The target is a non-specific serine/threonine protein kinase from Gammaproteobacteria, or possibly one domain of it. The site is a surface of helices and loops where acidic side chains lie beside exposed nonpolar ones, and a 64-residue minibinder rests two helices against it.

Target sequence: MEKAETNLLEAIESGMSVEEKIMAVRQIIKGVKTIHDNDYVHRDLKPANILKYSDGRYKISDFGLVKDLNHVRAEVKTRFQPNGMGTDGYRAPEITESGLFSKQSDIYAIGGIINDIYSKNFTHKLKKVISKCREHWPEDRYADANELLIDFCKAMEVTP

Starting binder sequence: MTLIMPPADDARAEIALRHLRLAAERLAGTPAGRALFQRYAAQRGYEVTIDDAEPVIRITRRPQ

All structures here are predictions, and each effect on binding is read from the scoring of those models, not from experiment. Each round makes substitutions in the working design, the best binder so far.

## Round 1: R18E

Binder Arg18, on helix 1, lies against target His71. With glutamate in its place, predicted affinity falls. The variant has no reliable pose, but an added negative charge may be unwelcome near an acidic site.

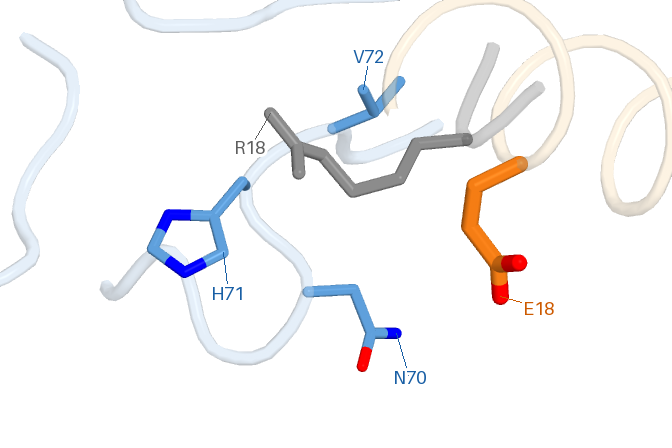
R18E overlaid on the earlier pose, with the old side chain gray, the new one orange, and target Asn70, His71 and Val72 blue. Dashes in these pictures mark polar contacts in a single prediction; the description keeps to bonds found in a majority of the models.

## Round 2: R12M/R18W/R44K

Binder Arg12 forms a salt bridge with target Asp140, Arg18 touches target His71, and Arg44 pairs with target Glu139. The predicted effect of replacing all three is negative. The complex is too uncertain to inspect, though lost charge pairing is a plausible cause.

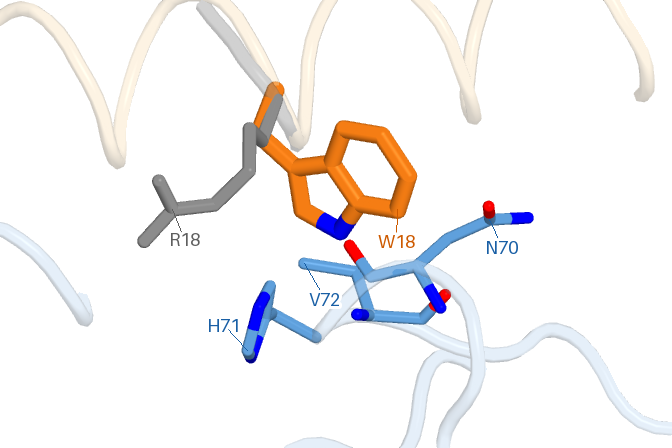
R18W overlaid on the earlier pose, near target Asn70, His71 and Val72.

## Round 3: I15Q/L27V/Y40I

Binder Ile15 nestles among target Gln104, Pro138, Glu139 and Ala143, while Leu27 meets target Phe80 and Tyr40 meets target Trp137. The variant is inferior by the score, and its placement is unclear. One polar and two smaller replacements could each weaken nonpolar packing.

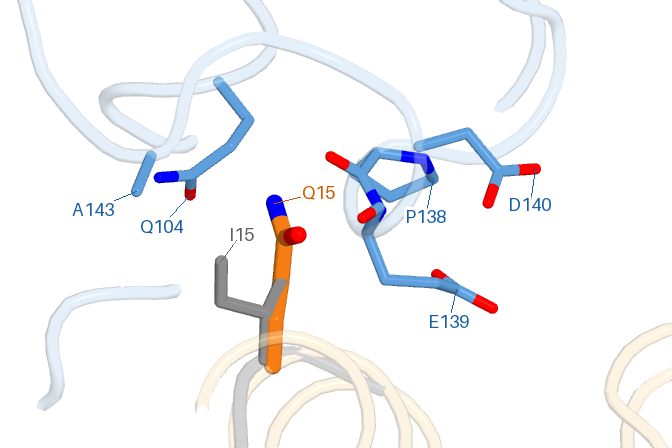
I15Q overlaid on the earlier pose, among target Gln104, Pro138, Glu139 and Ala143.

## Round 4: R12N/L36F/R44Y

The binder's Arg12 and Arg44 pair with target Asp140 and Glu139, and its Leu36 rests on target Phe80 and Pro82. Together the substitutions are predicted to be harmful. No dependable pose emerges; as in round 2, the loss of the arginines is a reasonable suspect.

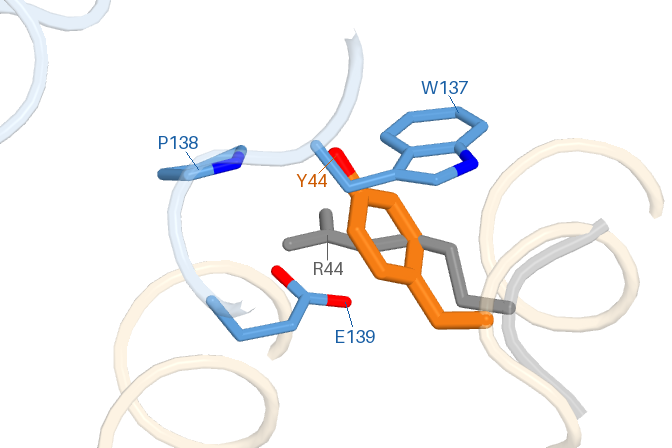
R44Y overlaid on the earlier pose, beside target Trp137, Pro138 and Glu139.

## Round 5: A53D

Ala53 sits in a binder loop and has no consistent contact with the target. Predicted affinity is about unchanged, and the starting sequence remains the working design. The aspartate finds no partner either. Binder Arg18 leaves target His71, Leu27 leaves target Phe80, and Arg26 loses its hydrogen bond to the backbone of target Thr78, suggesting that these contacts contribute little.

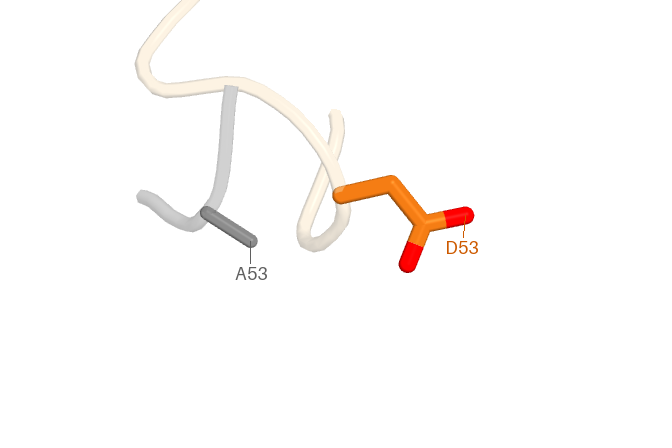
A53D, with no target residue close enough to draw.

## Round 6: F37L

Binder Phe37, on helix 2, makes no lasting contact with the target. Predicted affinity rises sharply with leucine, and F37L enters the working design.

Leu37 also stays off the target, but contacts shift elsewhere. Binder Arg26 now lies against target Gly99 and Leu100, and Leu27 against target Ser98. Meanwhile binder Arg18 releases target His71, and His19 and Leu22 release target Val72. The smaller side chain may let the helices settle differently on the site, an indirect effect that the contacts cannot prove.

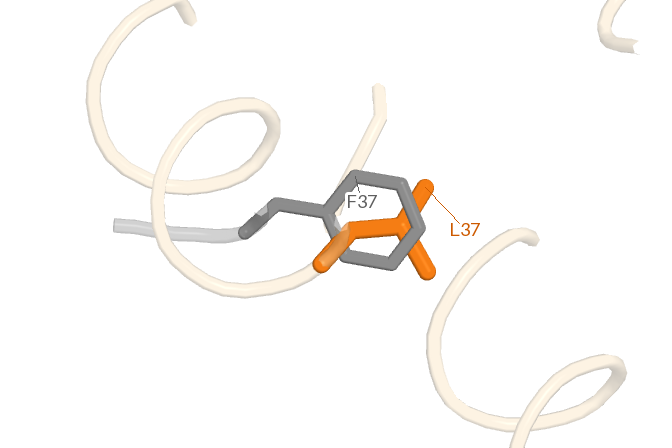
F37L, with no target residue within drawing range.

## Round 7: D10S

Asp10 lies in the binder loop before helix 1, without a steady target partner. The predicted effect is strongly negative. Serine has no partner either, yet binder Arg26 loses target Gly99, and a salt bridge from binder Arg39 to target Glu97 disappears. The aspartate may help organize the start of the helix, although the contacts leave the cause open.

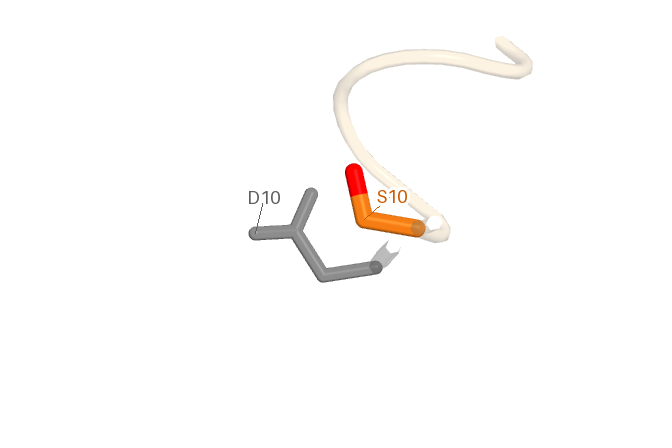
D10S, with no target residue near enough to show.

## Round 8: I4T/L36V/Q43V

Binder Ile4, on the first strand, has no steady target contact. On helix 2, Leu36 now rests on target Glu97, and Gln43 on target Trp137. This variant is superior by the score, and all three substitutions are carried forward.

Binder Thr4 stays off the target, Val36 only grazes target Glu97 and Ser98, and Val43 keeps the contact with target Trp137. Binder Arg44 adds packing against target Glu139. A compact nonpolar valine may suit the indole ring, but no single substitution can be credited.

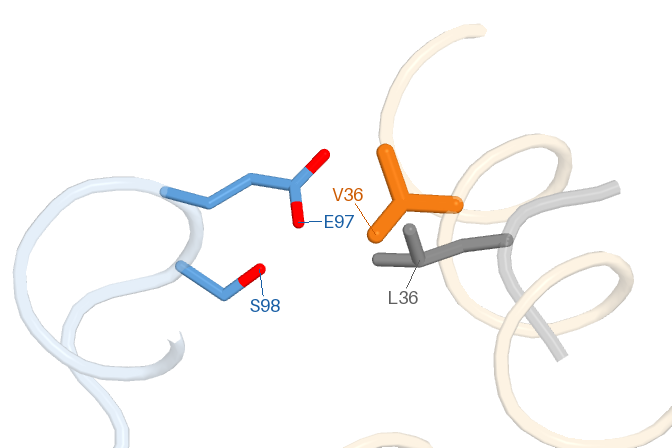
L36V beside target Glu97 and Ser98.

## Round 9: R18N/Y40L/V43E

Binder Arg18 now just brushes target Gln104. Tyr40 hydrogen-bonds to target Glu97 and Ser98 and, like binder Val43, leans on target Trp137. Predicted affinity falls steeply, and the pose is unresolved. Leucine cannot supply the tyrosine's hydrogen bonds, and glutamate brings negative charge to an acidic surface; either could be costly.

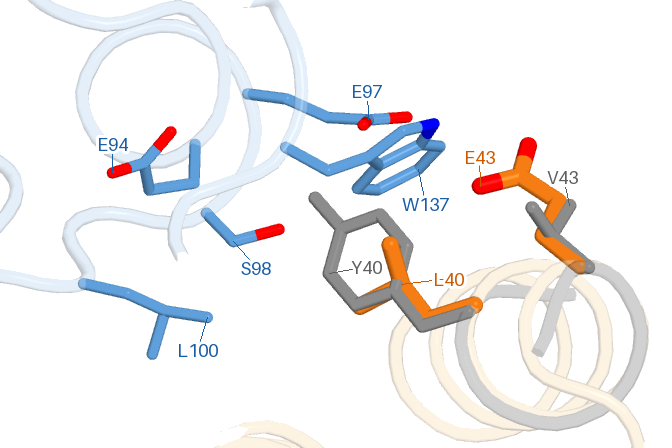
Y40L and V43E overlaid on the earlier pose, near target Glu97, Ser98 and Trp137.

## Round 10: R39D

Binder Arg39, on helix 2, forms the salt bridge with target Glu97. Reversing its charge is predicted to be very harmful. The aspartate makes no stable target contact, probably because it is both short and repelled by the glutamate. As a lone substitution, this is good evidence that the model favors the ion pair.

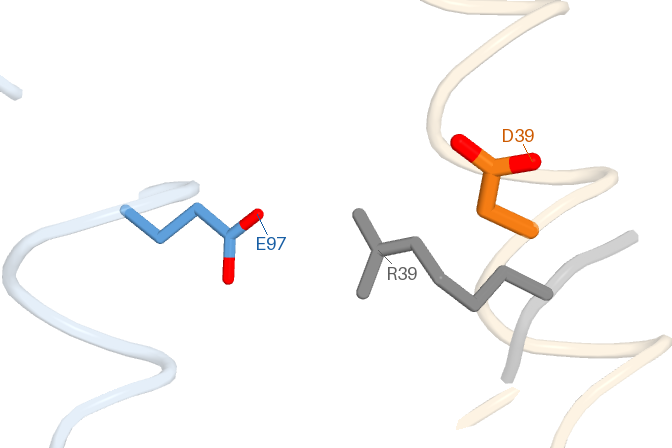
R39D with target Glu97.

## Round 11: I15L

Binder Ile15 still fits among target Gln104, Pro138, Glu139 and Ala143. Its isomer leucine is inferior by the score. It keeps target Gln104 and Glu139 but loses Pro138 and Ala143, and a new contact from binder His19 to target Gln104 does not compensate. Shape seems to matter here, since branching near the backbone lets isoleucine fill space differently.

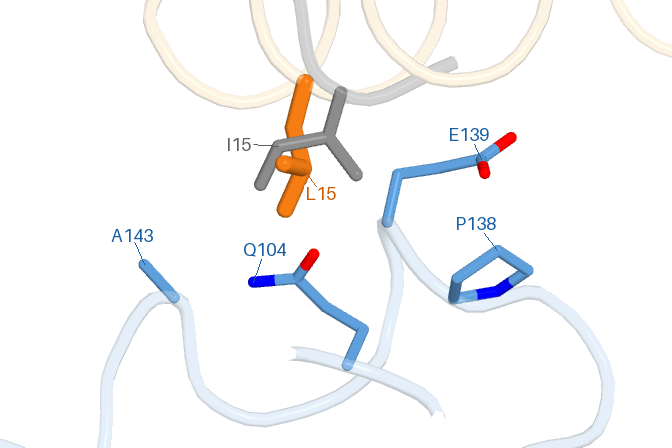
I15L among target Gln104, Pro138, Glu139 and Ala143.

## Round 12: A16P/R18K/V43F

Binder Ala16 sits against target Glu139, Arg18 skims target Gln104, and Val43 meets target Trp137. The predicted effect is large and negative, with no trustworthy pose. Proline lacks a backbone amide hydrogen and could disrupt helix 1, although the bulky phenylalanine may also contribute.

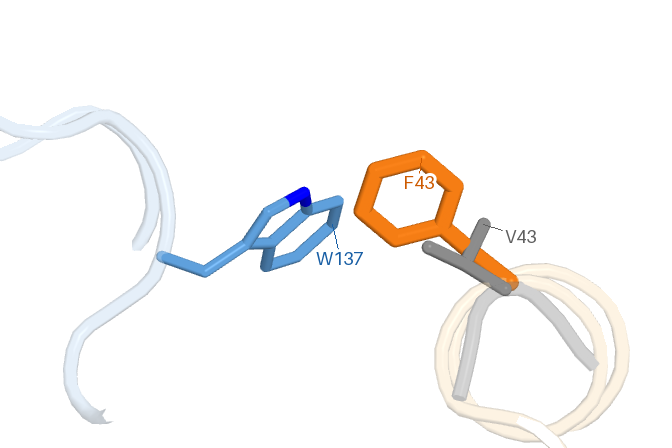
V43F overlaid on the earlier pose, next to target Trp137.

## Round 13: H19M/A23L/Y40Q

Binder His19 touches target Glu94, Leu100 and Pro138, and Ala23 lightly contacts target Leu100. Binder Tyr40 spans target Glu97, Ser98 and Trp137. The variant is far inferior by the score.

Met19 retains only target Pro138 and Gln40 only target Trp137, so the tyrosine's hydrogen bonds are gone. Leu23 presses on target Leu100, but binder Arg26 loses that residue, Leu27 loses target Ser98, and Arg39 loses its salt bridge. The added packing apparently cannot offset the thinner network around it.

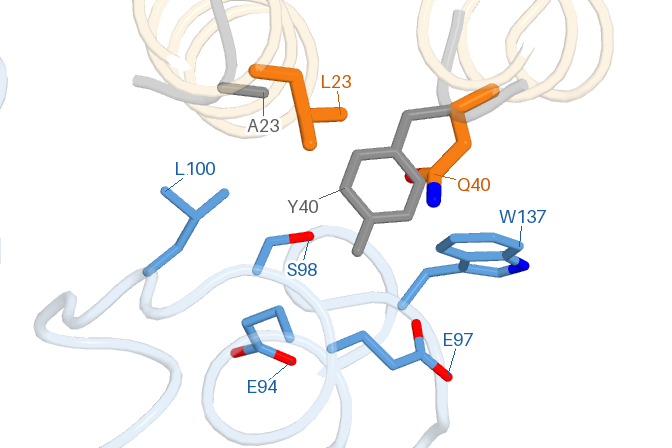
Y40Q and A23L with target Glu94, Glu97, Ser98, Leu100 and Trp137.

## Round 14: A16V/Q38R/V43Q

Binder Ala16 abuts target Glu139, Gln38 has no regular partner, and Val43, here returned to glutamine, touches target Trp137. Predicted affinity falls a long way, and no pose is convincing. Glutamine at position 43 was compatible with earlier poses, so crowding by Val16 is a likelier cause, though Q38R cannot be excluded.

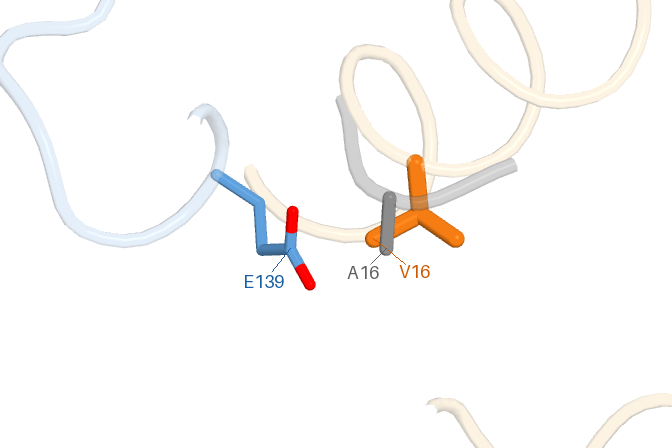
A16V beside target Glu139.

## Round 15: A23F/R39N/V43R

Binder Ala23 grazes target Leu100, Arg39 pairs with target Glu97, and Val43 lies on target Trp137. The combination is predicted to be highly harmful. Its contacts cannot be assigned reliably. Losing the salt bridge would agree with round 10, and the two larger side chains may add crowding.

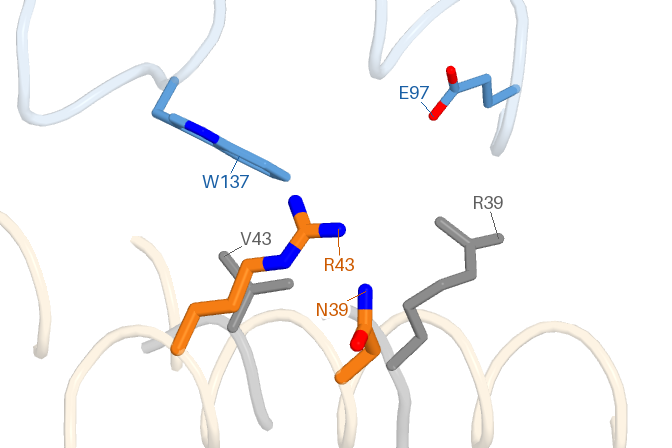
V43R and R39N with target Glu97 and Trp137.

## Round 16: R12K/Y40W/R44F

Binder Arg12 pairs with target Asp140, and Tyr40 hydrogen-bonds to target Glu97 and Ser98. Binder Arg44 lies along target Trp137 while pairing with target Glu139. The predicted effect is heavily negative, and the binding geometry is uncertain. Phenylalanine has no charge and tryptophan no hydroxyl, so aromatic bulk may be a poor exchange for these polar contacts.

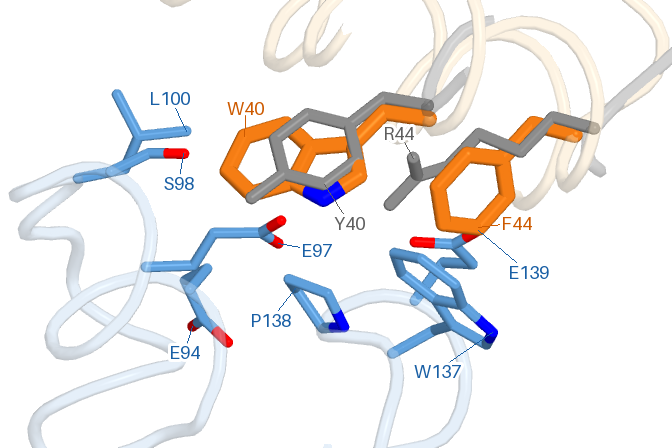
Y40W and R44F overlaid on the earlier pose, near target Glu97, Ser98, Trp137 and Glu139.

## Round 17: I15W/L27I/R39E

Binder Ile15 occupies the patch around target Pro138 and Ala143, Leu27 touches target Ser98, and Arg39 pairs with target Glu97. By the score, the result is much inferior. The model settles on no clear pose, but rounds 10 and 11 suggest that the charge reversal and the changed shape at position 15 could both hurt.

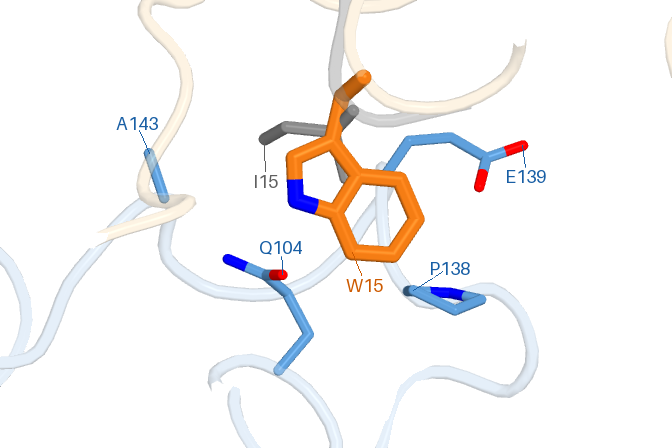
I15W overlaid on the earlier pose, among target Gln104, Pro138, Glu139 and Ala143.

## Round 18: A16S

The small binder residue Ala16 rests against target Glu139. With serine, predicted affinity falls, even though the new residue hydrogen-bonds to that glutamate. The bond may not repay the cost of stripping water from the polar groups, and serine also favors a helix less than alanine does.

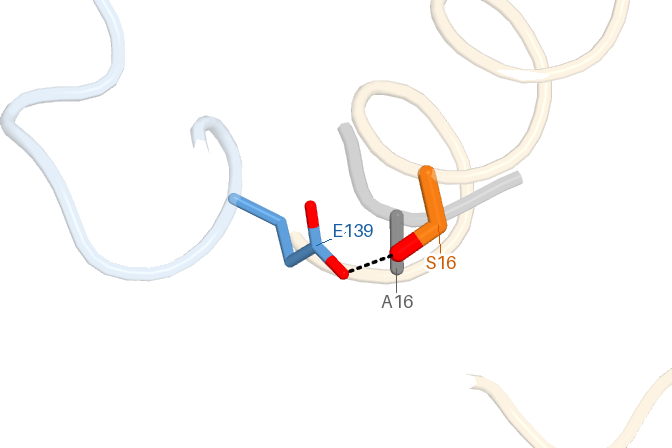
A16S beside target Glu139.

## Round 19: R12Y

Binder Arg12 runs along target Glu139 and forms a salt bridge with target Asp140. Tyrosine here is predicted to be very harmful, and leaves no credible pose. A neutral ring cannot preserve the ion pair, which likely explains the result. Methionine, asparagine and lysine also appeared here only in inferior variants, though always alongside other substitutions.

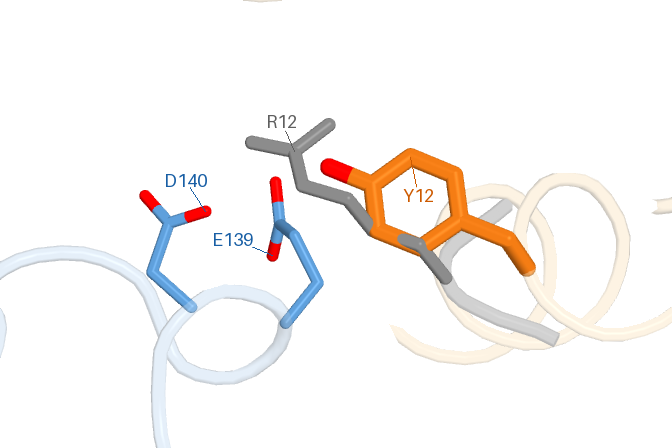
R12Y overlaid on the earlier pose, near target Glu139 and Asp140.

## The final design

The best design is the one from round 8, carrying I4T/L36V/F37L/Q43V. It is far superior to the start by the score, and its interface is predicted with confidence.

Final binder sequence: MTLTMPPADDARAEIALRHLRLAAERLAGTPAGRAVLQRYAAVRGYEVTIDDAEPVIRITRRPQ

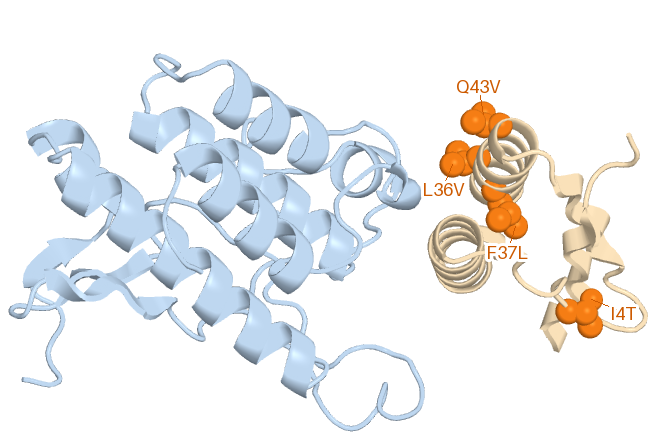
The final complex, with the target pale blue, the binder pale orange, and side chains that differ from the start as orange spheres.

## What this target wants

The predictions favor long, positive side chains facing the target's acids: binder Arg12 at target Asp140, Arg39 at target Glu97, and Arg44 at target Glu139. Single substitutions support the first two, while Arg44 was changed only in combinations.

Between these charges, they favor a close fit. Binder helix 1 does best with isoleucine at 15 and alanine at 16, while its His19, Leu22 and Arg26 cover target Leu100 and its Leu27 meets target Ser98. On helix 2, Tyr40 offers hydrogen bonds to target Glu97 and Ser98 and joins the compact Val43 against target Trp137, though neither position was tested alone. Away from direct contact, the models strongly prefer leucine to phenylalanine at binder position 37, and aspartate to serine at 10.

The predictions argue against acidic replacements at binder positions 18 and 39, against removing the paired arginines, and, less directly, against adding bulk at the interface. Even a conservative swap at 15 or an extra hydrogen bond at 16 lowers predicted affinity, so the shapes of those side chains are best preserved.